# A minibinder interface on the gamma subunit of dissimilatory sulfite reductase

The starting design is a 77-residue helical minibinder that lays its first two helices against the gamma subunit of dissimilatory sulfite reductase from Thermodesulfobacteriota. All structures here are models, and every effect on binding is a prediction drawn from them, not a measurement.

Target sequence: MEAFTIGNEVAEFSGDGYLLKPELWTEEMAQQIASHVGIANLSENHWVVIHYVRGYWDKNRTSPLISQVSRSTRFRLDQLQALFPMGLARGACRIAGLPKPDGCV

Starting design: QKLSEEQKEDIFEMMRMLMDYLKGGGSSGPWYQEIKEEILSFMFSPDKFEKLMEFYMKNEEYREIFLSFLKFLIENQ

Predicted structure:
């Protein structure tokens, strides 16, 4: 279990890189997580996806399906791949400070 | 327990996305694996698999993609 300071907060992450306390998440933290996983700067298009998956989780307490993300954000799969090359779970959901999705391998 | 028609269409779209990857020569990588894993999670439930099959076999386009996906799974086991 790793912990490091982001801004004035001490945030702890799982060994897989997921924020352990989603309520501590901030947009500043999201940029730091993104930089760690290889996305130097979060663009407006990145934020559309990040806010969608976080809003979905806030309402449903689960991660959306890939096709649901594509339909709701209006990004095609190839656009989503370009934005988050490391995947939906290990990319957008992790950057959004969400728990590791159930059934994720 | 029950799959909505929207969920069945979402799963179909994921199958289409996966088959497009394979036509493009892609068969690995995080997105291919995540799409495959999500589709399989529904298919491991016999009740959900039966509902998906009933829905997809009624429409020629859905049927074609669904059968292609099943053939791919069998041939790549």
């Amino acid at each position: 279990m790793e912990a490091f300071t982001i801004g004035n907060e001490v945030a702890e992450f799982s060994g897989d890189g997921y924020l352990l306390k989603p309520e501590l998440w901030t947009e500043e933290m999201a940029q730091q997580i993104a930089s760690h996983v290889g996305i130097a700067n979060l663009s407006e298009n990145h934020w559309v996806v990040i806010h969608y998956v976080r809003g979905y989780w806030d309402k449903n307490r689960t991660s959306p399906l890939i096709s649901q993300v594509s339909r709701s954000t209006r990004f095609r799969l190839d656009q989503l791949q370009a934005l988050f090359p490391m995947g939906l779970a290990r990319g957008a959901c992790r950057i959004a400070g969400l728990p590791k999705p159930d059934g994720c391998v | 327990q029950k799959l909505s028609e929207e969920q069945k269409e979402d799963i179909f779209e994921m199958m289409r996305m996966l088959m497009d990857y394979l036509k493009g020569g892609g068969s690995s990588g995080p997105w291919y694996q995540e799409i495959k894993e999500e589709i399989l999670s529904f298919m491991f439930s016999p009740d959900k698999f039966e509902k998906l099959m009933e829905f997809y076999m009624k429409n020629e386009e859905y049927r074609e993609i669904f059968l292609s996906f099943l053939k791919f799974l069998i041939e790549n086991q």

On binder helix 1, Asp10 and Glu13 form salt bridges with the target's Arg71, while Met14 and Met17 rest on its Ser67 and Leu77. Helix 2 covers a largely hydrophobic patch: Trp31 lies among the target's Ile66, Leu77, Leu80, Gln81 and Leu88, Glu34 and Glu38 hydrogen-bond to target backbone, and Phe42 meets the target's Leu65. Each mutant is made from, and compared with, the best design so far, called the template. All mutations are in the binder.

## Arg71 and the flanks of the hydrophobic patch

The mutant carrying E9D and E13Q leaves predicted binding essentially unchanged, and the template stays. Position 9 has no steady target contact in either form. Gln13 gives up the salt bridge to the target's Arg71, which suggests that this ion pair contributes little.

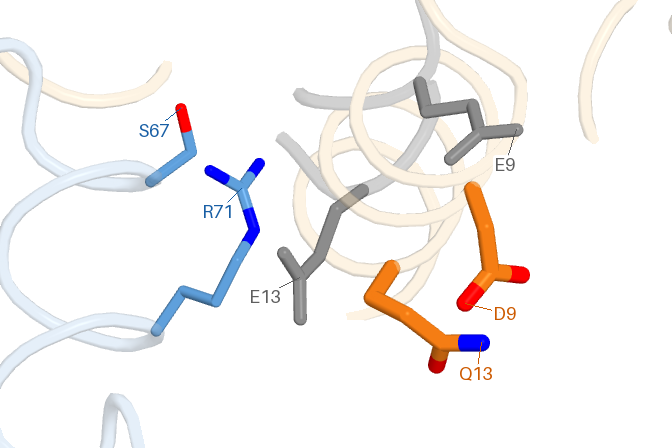
E13Q and E9D with target Ser67 and Arg71; in the close-ups, old side chains are gray, new ones orange and target residues blue. Dashes in these pictures mark polar contacts in a single prediction; the text goes by what most predictions agree on, which may be fewer bonds.

Together, E9P, E13K and E38D are predicted to impair binding severely, and no reliable pose emerges. Proline may disrupt helix 1, lysine brings a positive charge near the target's Arg71, and aspartate may be too short to reach the target's Ile66 backbone as Glu38 does. Their effects cannot be separated.

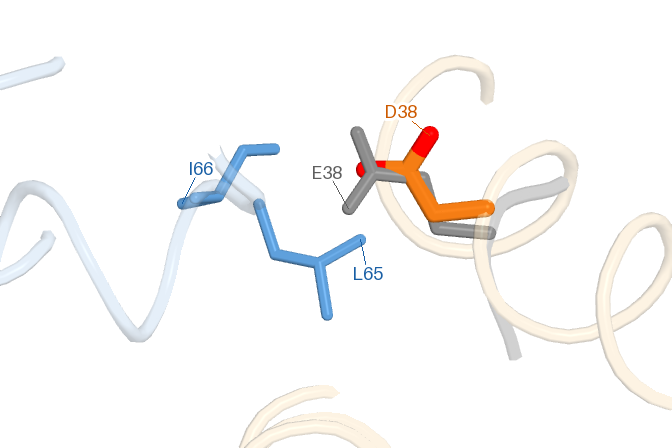
E38D with target Leu65 and Ile66.

With E13F and P30L, predicted affinity is far lower and the binder's placement becomes uncertain. Phenylalanine replaces a charged partner of Arg71, while leucine removes the ring that sits on the target's Met86. Either could be responsible.

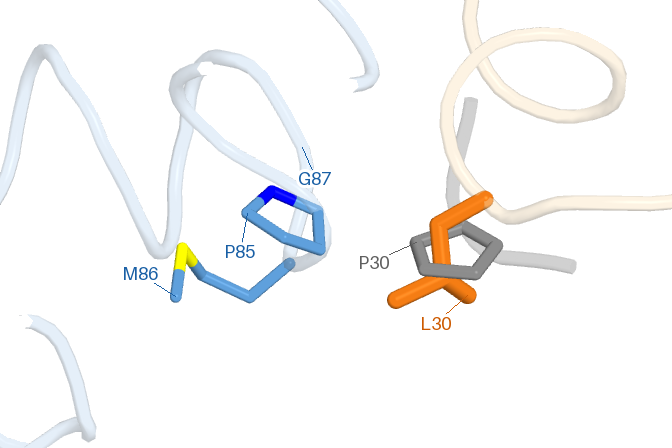
P30L with target Pro85, Met86 and Gly87.

The I35S and F42L mutant is expected to be a weaker binder. Ser35 only grazes the target's Ile66 and Leu77, where isoleucine lay snugly, and Leu42 nearly loses the target's Leu65. Thinner hydrophobic packing plausibly outweighs a new hydrogen bond from Asp10 to the target's Gln68.

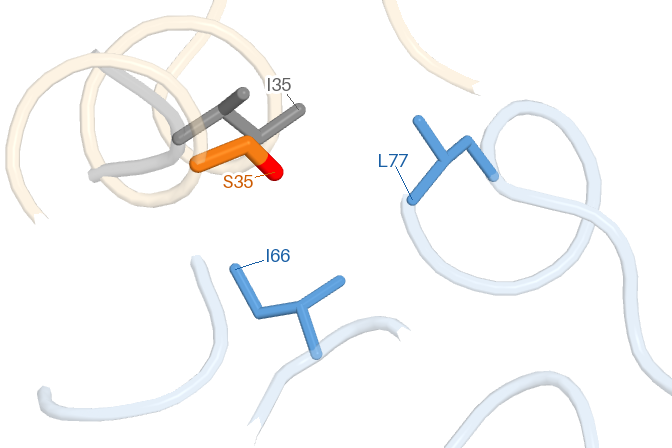
I35S with target Ile66 and Leu77.

D10L is predicted to improve binding and becomes the template. Aspartate touched the target's Ser67 and paired with Arg71; leucine lies against both, and the binder's Glu38 gains a hydrogen bond to the Ser67 backbone. Arginine has a long aliphatic stem, so nonpolar packing may serve better here than an exposed ion pair.

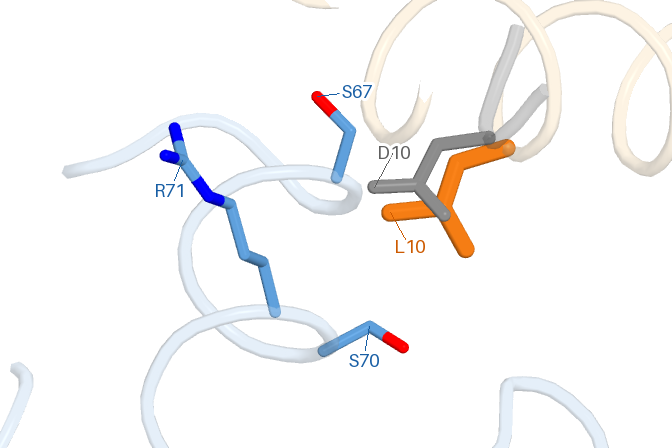
D10L with target Ser67, Ser70 and Arg71, the old binder laid onto the new pose.

## The surface around Ile66, Leu77 and Gln81

Predicted binding is stronger with W31M, I35T and E38Q, and all three are carried forward. Met31 loses tryptophan's hydrogen bond to the target's Phe84 backbone and its contacts with Ile66 and Pro85, but reaches Leu77 and bonds to Gln81 through its own backbone. Thr35, like the isoleucine in the template, makes only glancing contact. Gln38 keeps the hydrogen bond to the Ile66 backbone but drops those to Ser67.

The pose shifts, bringing the binder's Leu10 against the target's Leu65 and Gln68. Flexible methionine may allow a better seating, and neutral glutamine may be easier to bury than glutamate, but no single mutation can take the credit.

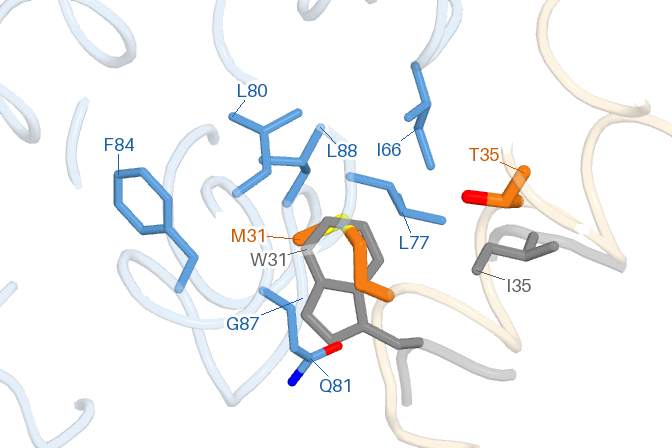
W31M and I35T with target Ile66, Leu77, Leu80, Gln81, Phe84, Gly87 and Leu88.

L18R is predicted to impair binding greatly, leaving no dependable pose. Leu18 only brushes the target's Leu77, so lost contact explains little. A long, charged side chain may be poorly tolerated beside this hydrophobic surface, or may disturb the binder's own packing.

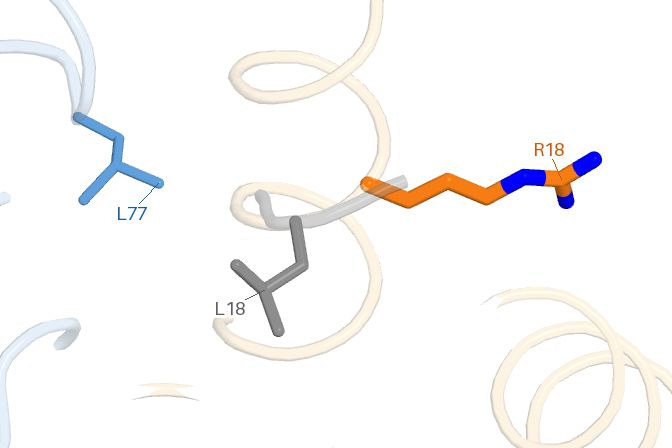
L18R with target Leu77, the mutant laid onto the earlier design's pose.

Combining T35A with F42L gives lower predicted affinity. Ala35 settles against the target's Ile66 and Leu42 still reaches Leu65, but the binder's Leu10 loses Leu65 and Ser67, and its Met17 loses Ser70. Helix 1 appears less well seated, despite some gains elsewhere.

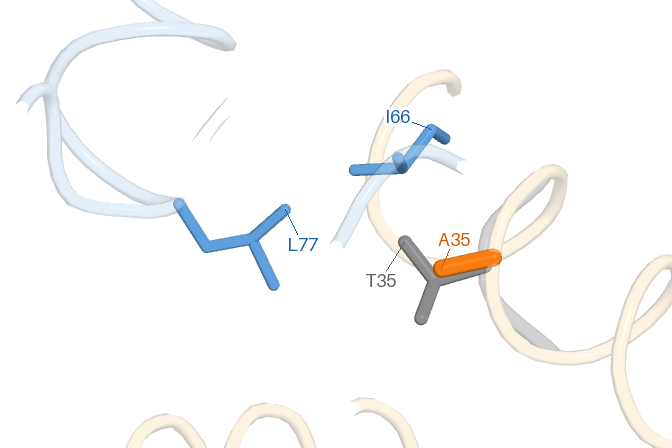
T35A with target Ile66 and Leu77.

The mutant with M14L, M31P and T35S is expected to be a much weaker binder, and its pose is unresolved. Proline cannot reproduce Met31's reach across the patch, branched leucine may fit the target's Leu65 and Ser67 less well than Met14, and serine trims an already marginal contact. The loss cannot be assigned among them.

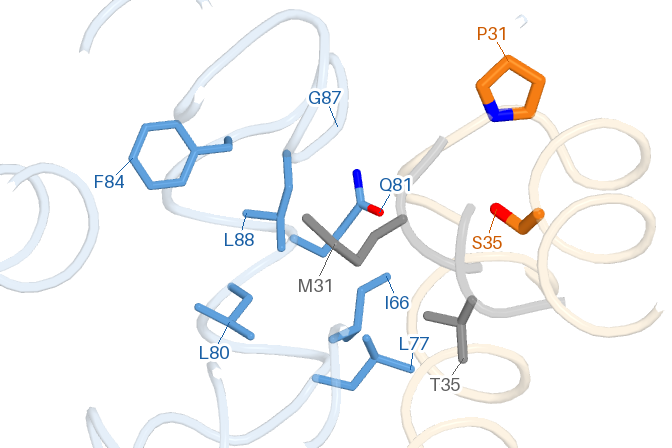
M31P and T35S with target Ile66, Leu77, Leu80, Gln81, Phe84, Gly87 and Leu88, the mutant laid onto the earlier design's pose.

Predicted binding is far weaker with M17L and E34Y, which yield no credible pose. In the template, Met17 spans the target's Ser67, Ser70 and Leu77, and Glu34 hydrogen-bonds to the backbone of Leu88 and Ala89. A bulky tyrosine is unlikely to replace that carboxylate, although leucine's shorter reach could also matter.

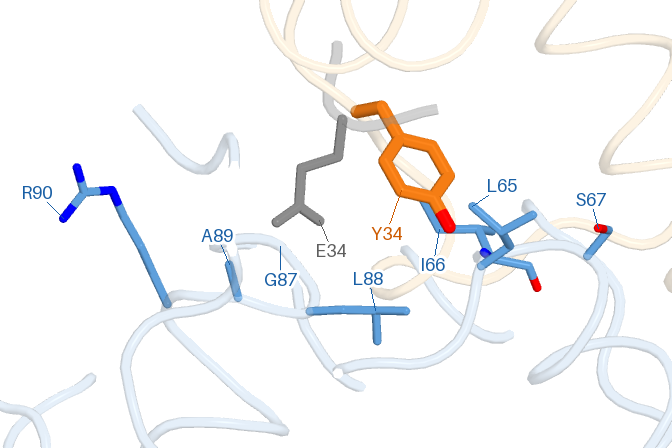
E34Y with target Leu65, Ile66, Ser67, Gly87, Leu88, Ala89 and Arg90, the mutant laid onto the earlier design's pose.

D20E, T35V and L52I together lower predicted affinity sharply. Val35 actually packs more closely on the target's Ile66 and Leu77 than threonine does, and positions 20 and 52 have no steady target contact before or after. The contacts do not explain this result.

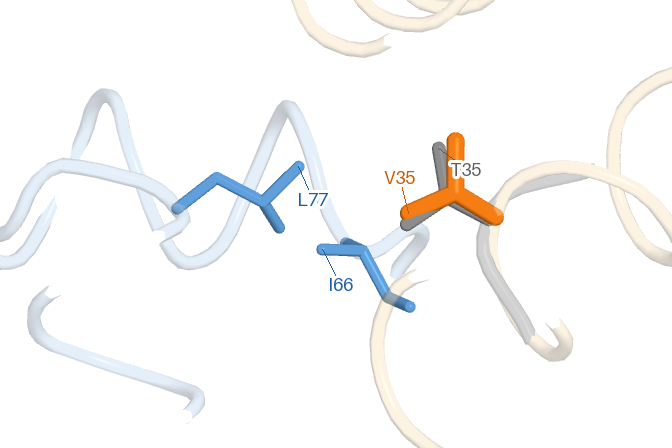
T35V with target Ile66 and Leu77.

Pairing G29T with M31T is predicted to impair binding heavily, and the binder finds no convincing placement. Gly29, in a loop skimming the target's Gln81, may supply flexibility that threonine lacks. At position 31, a short polar side chain probably cannot cover the target's Leu77, Leu80 and Leu88.

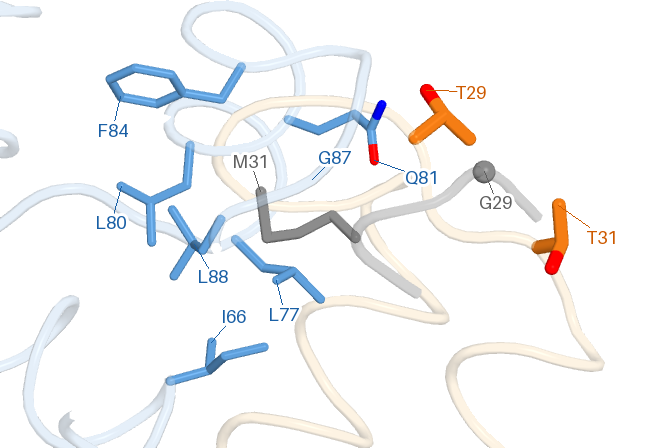
M31T and G29T with target Ile66, Leu77, Leu80, Gln81, Phe84, Gly87 and Leu88, the mutant laid onto the earlier design's pose.

## The periphery and center of the interface

E13S makes no appreciable difference to predicted affinity and is not retained. Serine trades the Arg71 salt bridge for a faint touch on the target's Ser67. As with glutamine, the charge at this position appears dispensable.

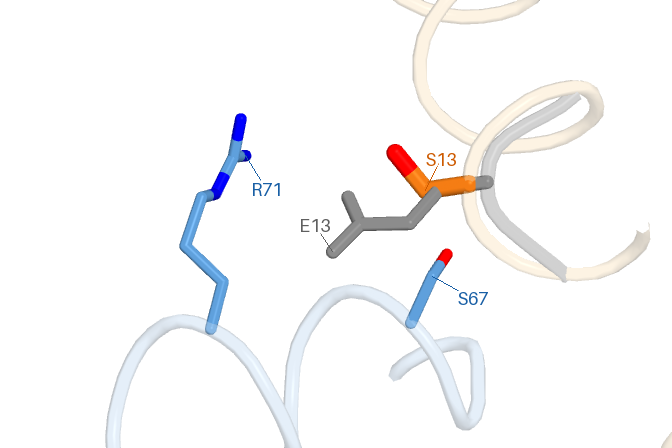
E13S with target Ser67 and Arg71.

The mutant carrying D47E and I65T is expected to be a stronger binder and becomes the template. These positions lie on binder helices 3 and 4, and neither contacts the target steadily in either form. The interface offers no explanation; an effect on the binder's own fold is possible.

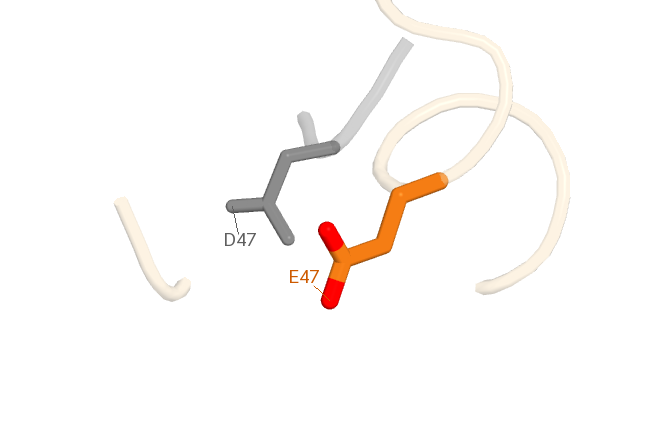
D47E, with no target residue close enough to be drawn.

T35A alone leaves predicted binding about level, so Thr35 stays. Alanine rests on the target's Ile66, as the binder's Met14 and Met31 now also do. This tolerance points to F42L as the likelier cause of the earlier loss with T35A, though the templates differ slightly.

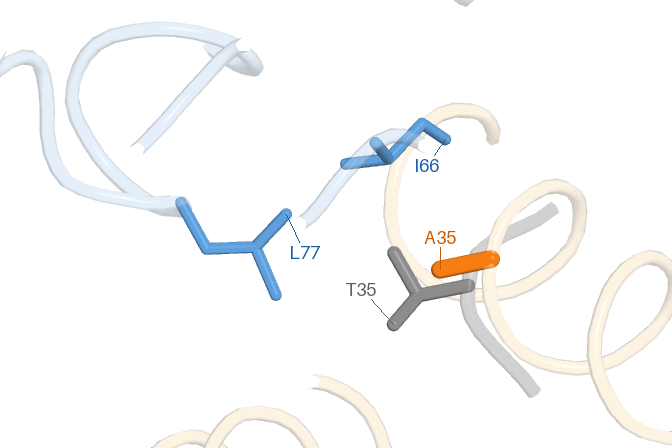
T35A with target Ile66 and Leu77.

Predicted affinity holds steady with E9Q, which is not carried forward. Neither glutamate nor glutamine engages the target, consistent with a position whose charge matters little.

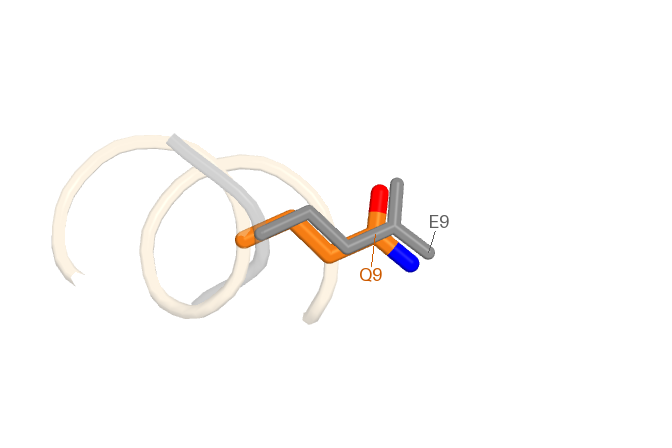
E9Q, with no target residue close enough to be drawn.

With M17I, P30M and F42D, predicted binding is much weaker and no trustworthy pose remains. Isoleucine may not match Met17's reach over the target's Ile66, Ser67, Ser70 and Leu77. Methionine replaces the proline on Met86, and aspartate puts a charge where phenylalanine covered Leu65. Any of these could contribute.

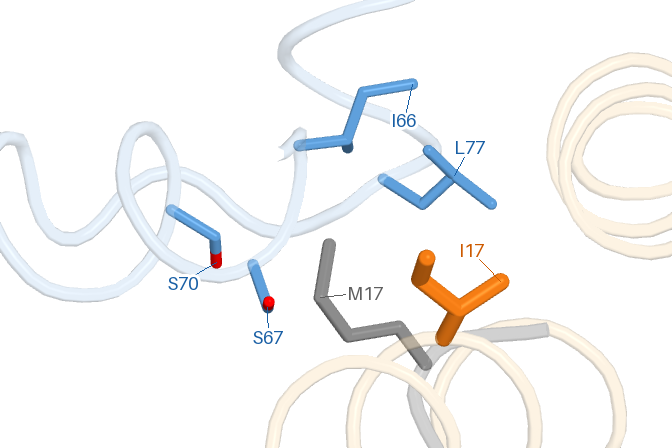
M17I with target Ile66, Ser67, Ser70 and Leu77, the mutant laid onto the earlier design's pose.

M31T by itself is predicted to impair binding drastically, again without a reliable pose. It is therefore enough to account for the earlier result with G29T. Met31 touches the target's Leu77, Leu80, Gln81, Gly87 and Leu88, and this surface seems to need a large nonpolar side chain, whether methionine or tryptophan.

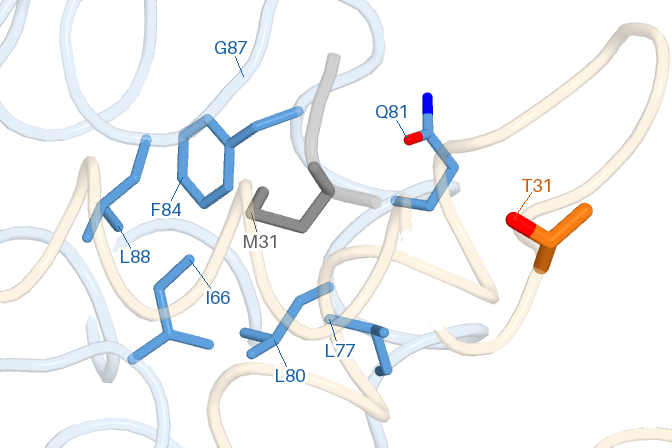
M31T with target Ile66, Leu77, Leu80, Gln81, Phe84, Gly87 and Leu88, the mutant laid onto the earlier design's pose.

## The final interface and what the target wants

The best design carries D10L, W31M, I35T, E38Q, D47E and I65T. Its predicted binding is far stronger than that of the starting design, and its interface is modeled with confidence.

Final design: QKLSEEQKELIFEMMRMLMDYLKGGGSSGPMYQETKEQILSFMFSPEKFEKLMEFYMKNEEYRETFLSFLKFLIENQ

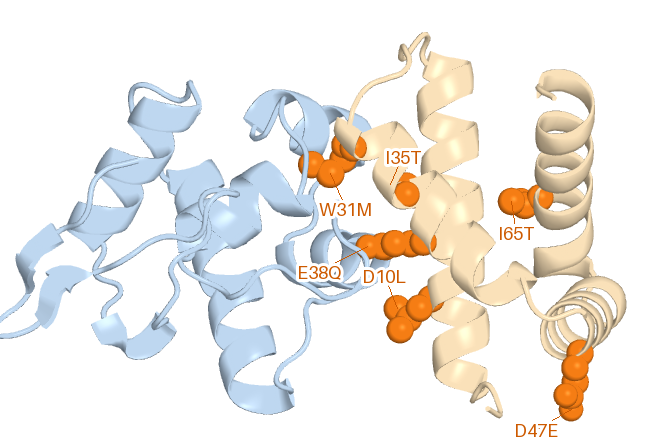
The whole final complex, with the target pale blue, the binder pale orange and side chains that differ from the start as orange spheres.

The predictions favor broad nonpolar coverage bordered by hydrogen bonds to the target's backbone. The clearest preferences are a large hydrophobic residue at binder position 31, over the target's Leu77, Leu80 and Leu88, and leucine rather than aspartate at position 10, beside Ser67. The binder's Met14, Met17, Pro30 and Phe42 complete the cover and seem worth keeping, although they are changed only in combinations. With the same caveat, positions 34 and 38 suit polar side chains long enough to reach the target backbone, glutamate at Leu88 and Ala89 and glutamine at Ile66.

Binder position 35 accepts threonine or alanine, and positions 9 and 13 need no negative charge. The models argue against a short polar residue at 31 and arginine at 18 and, less directly, against proline within helix 1, a bulky aromatic at 34 and a smaller or charged residue at 42.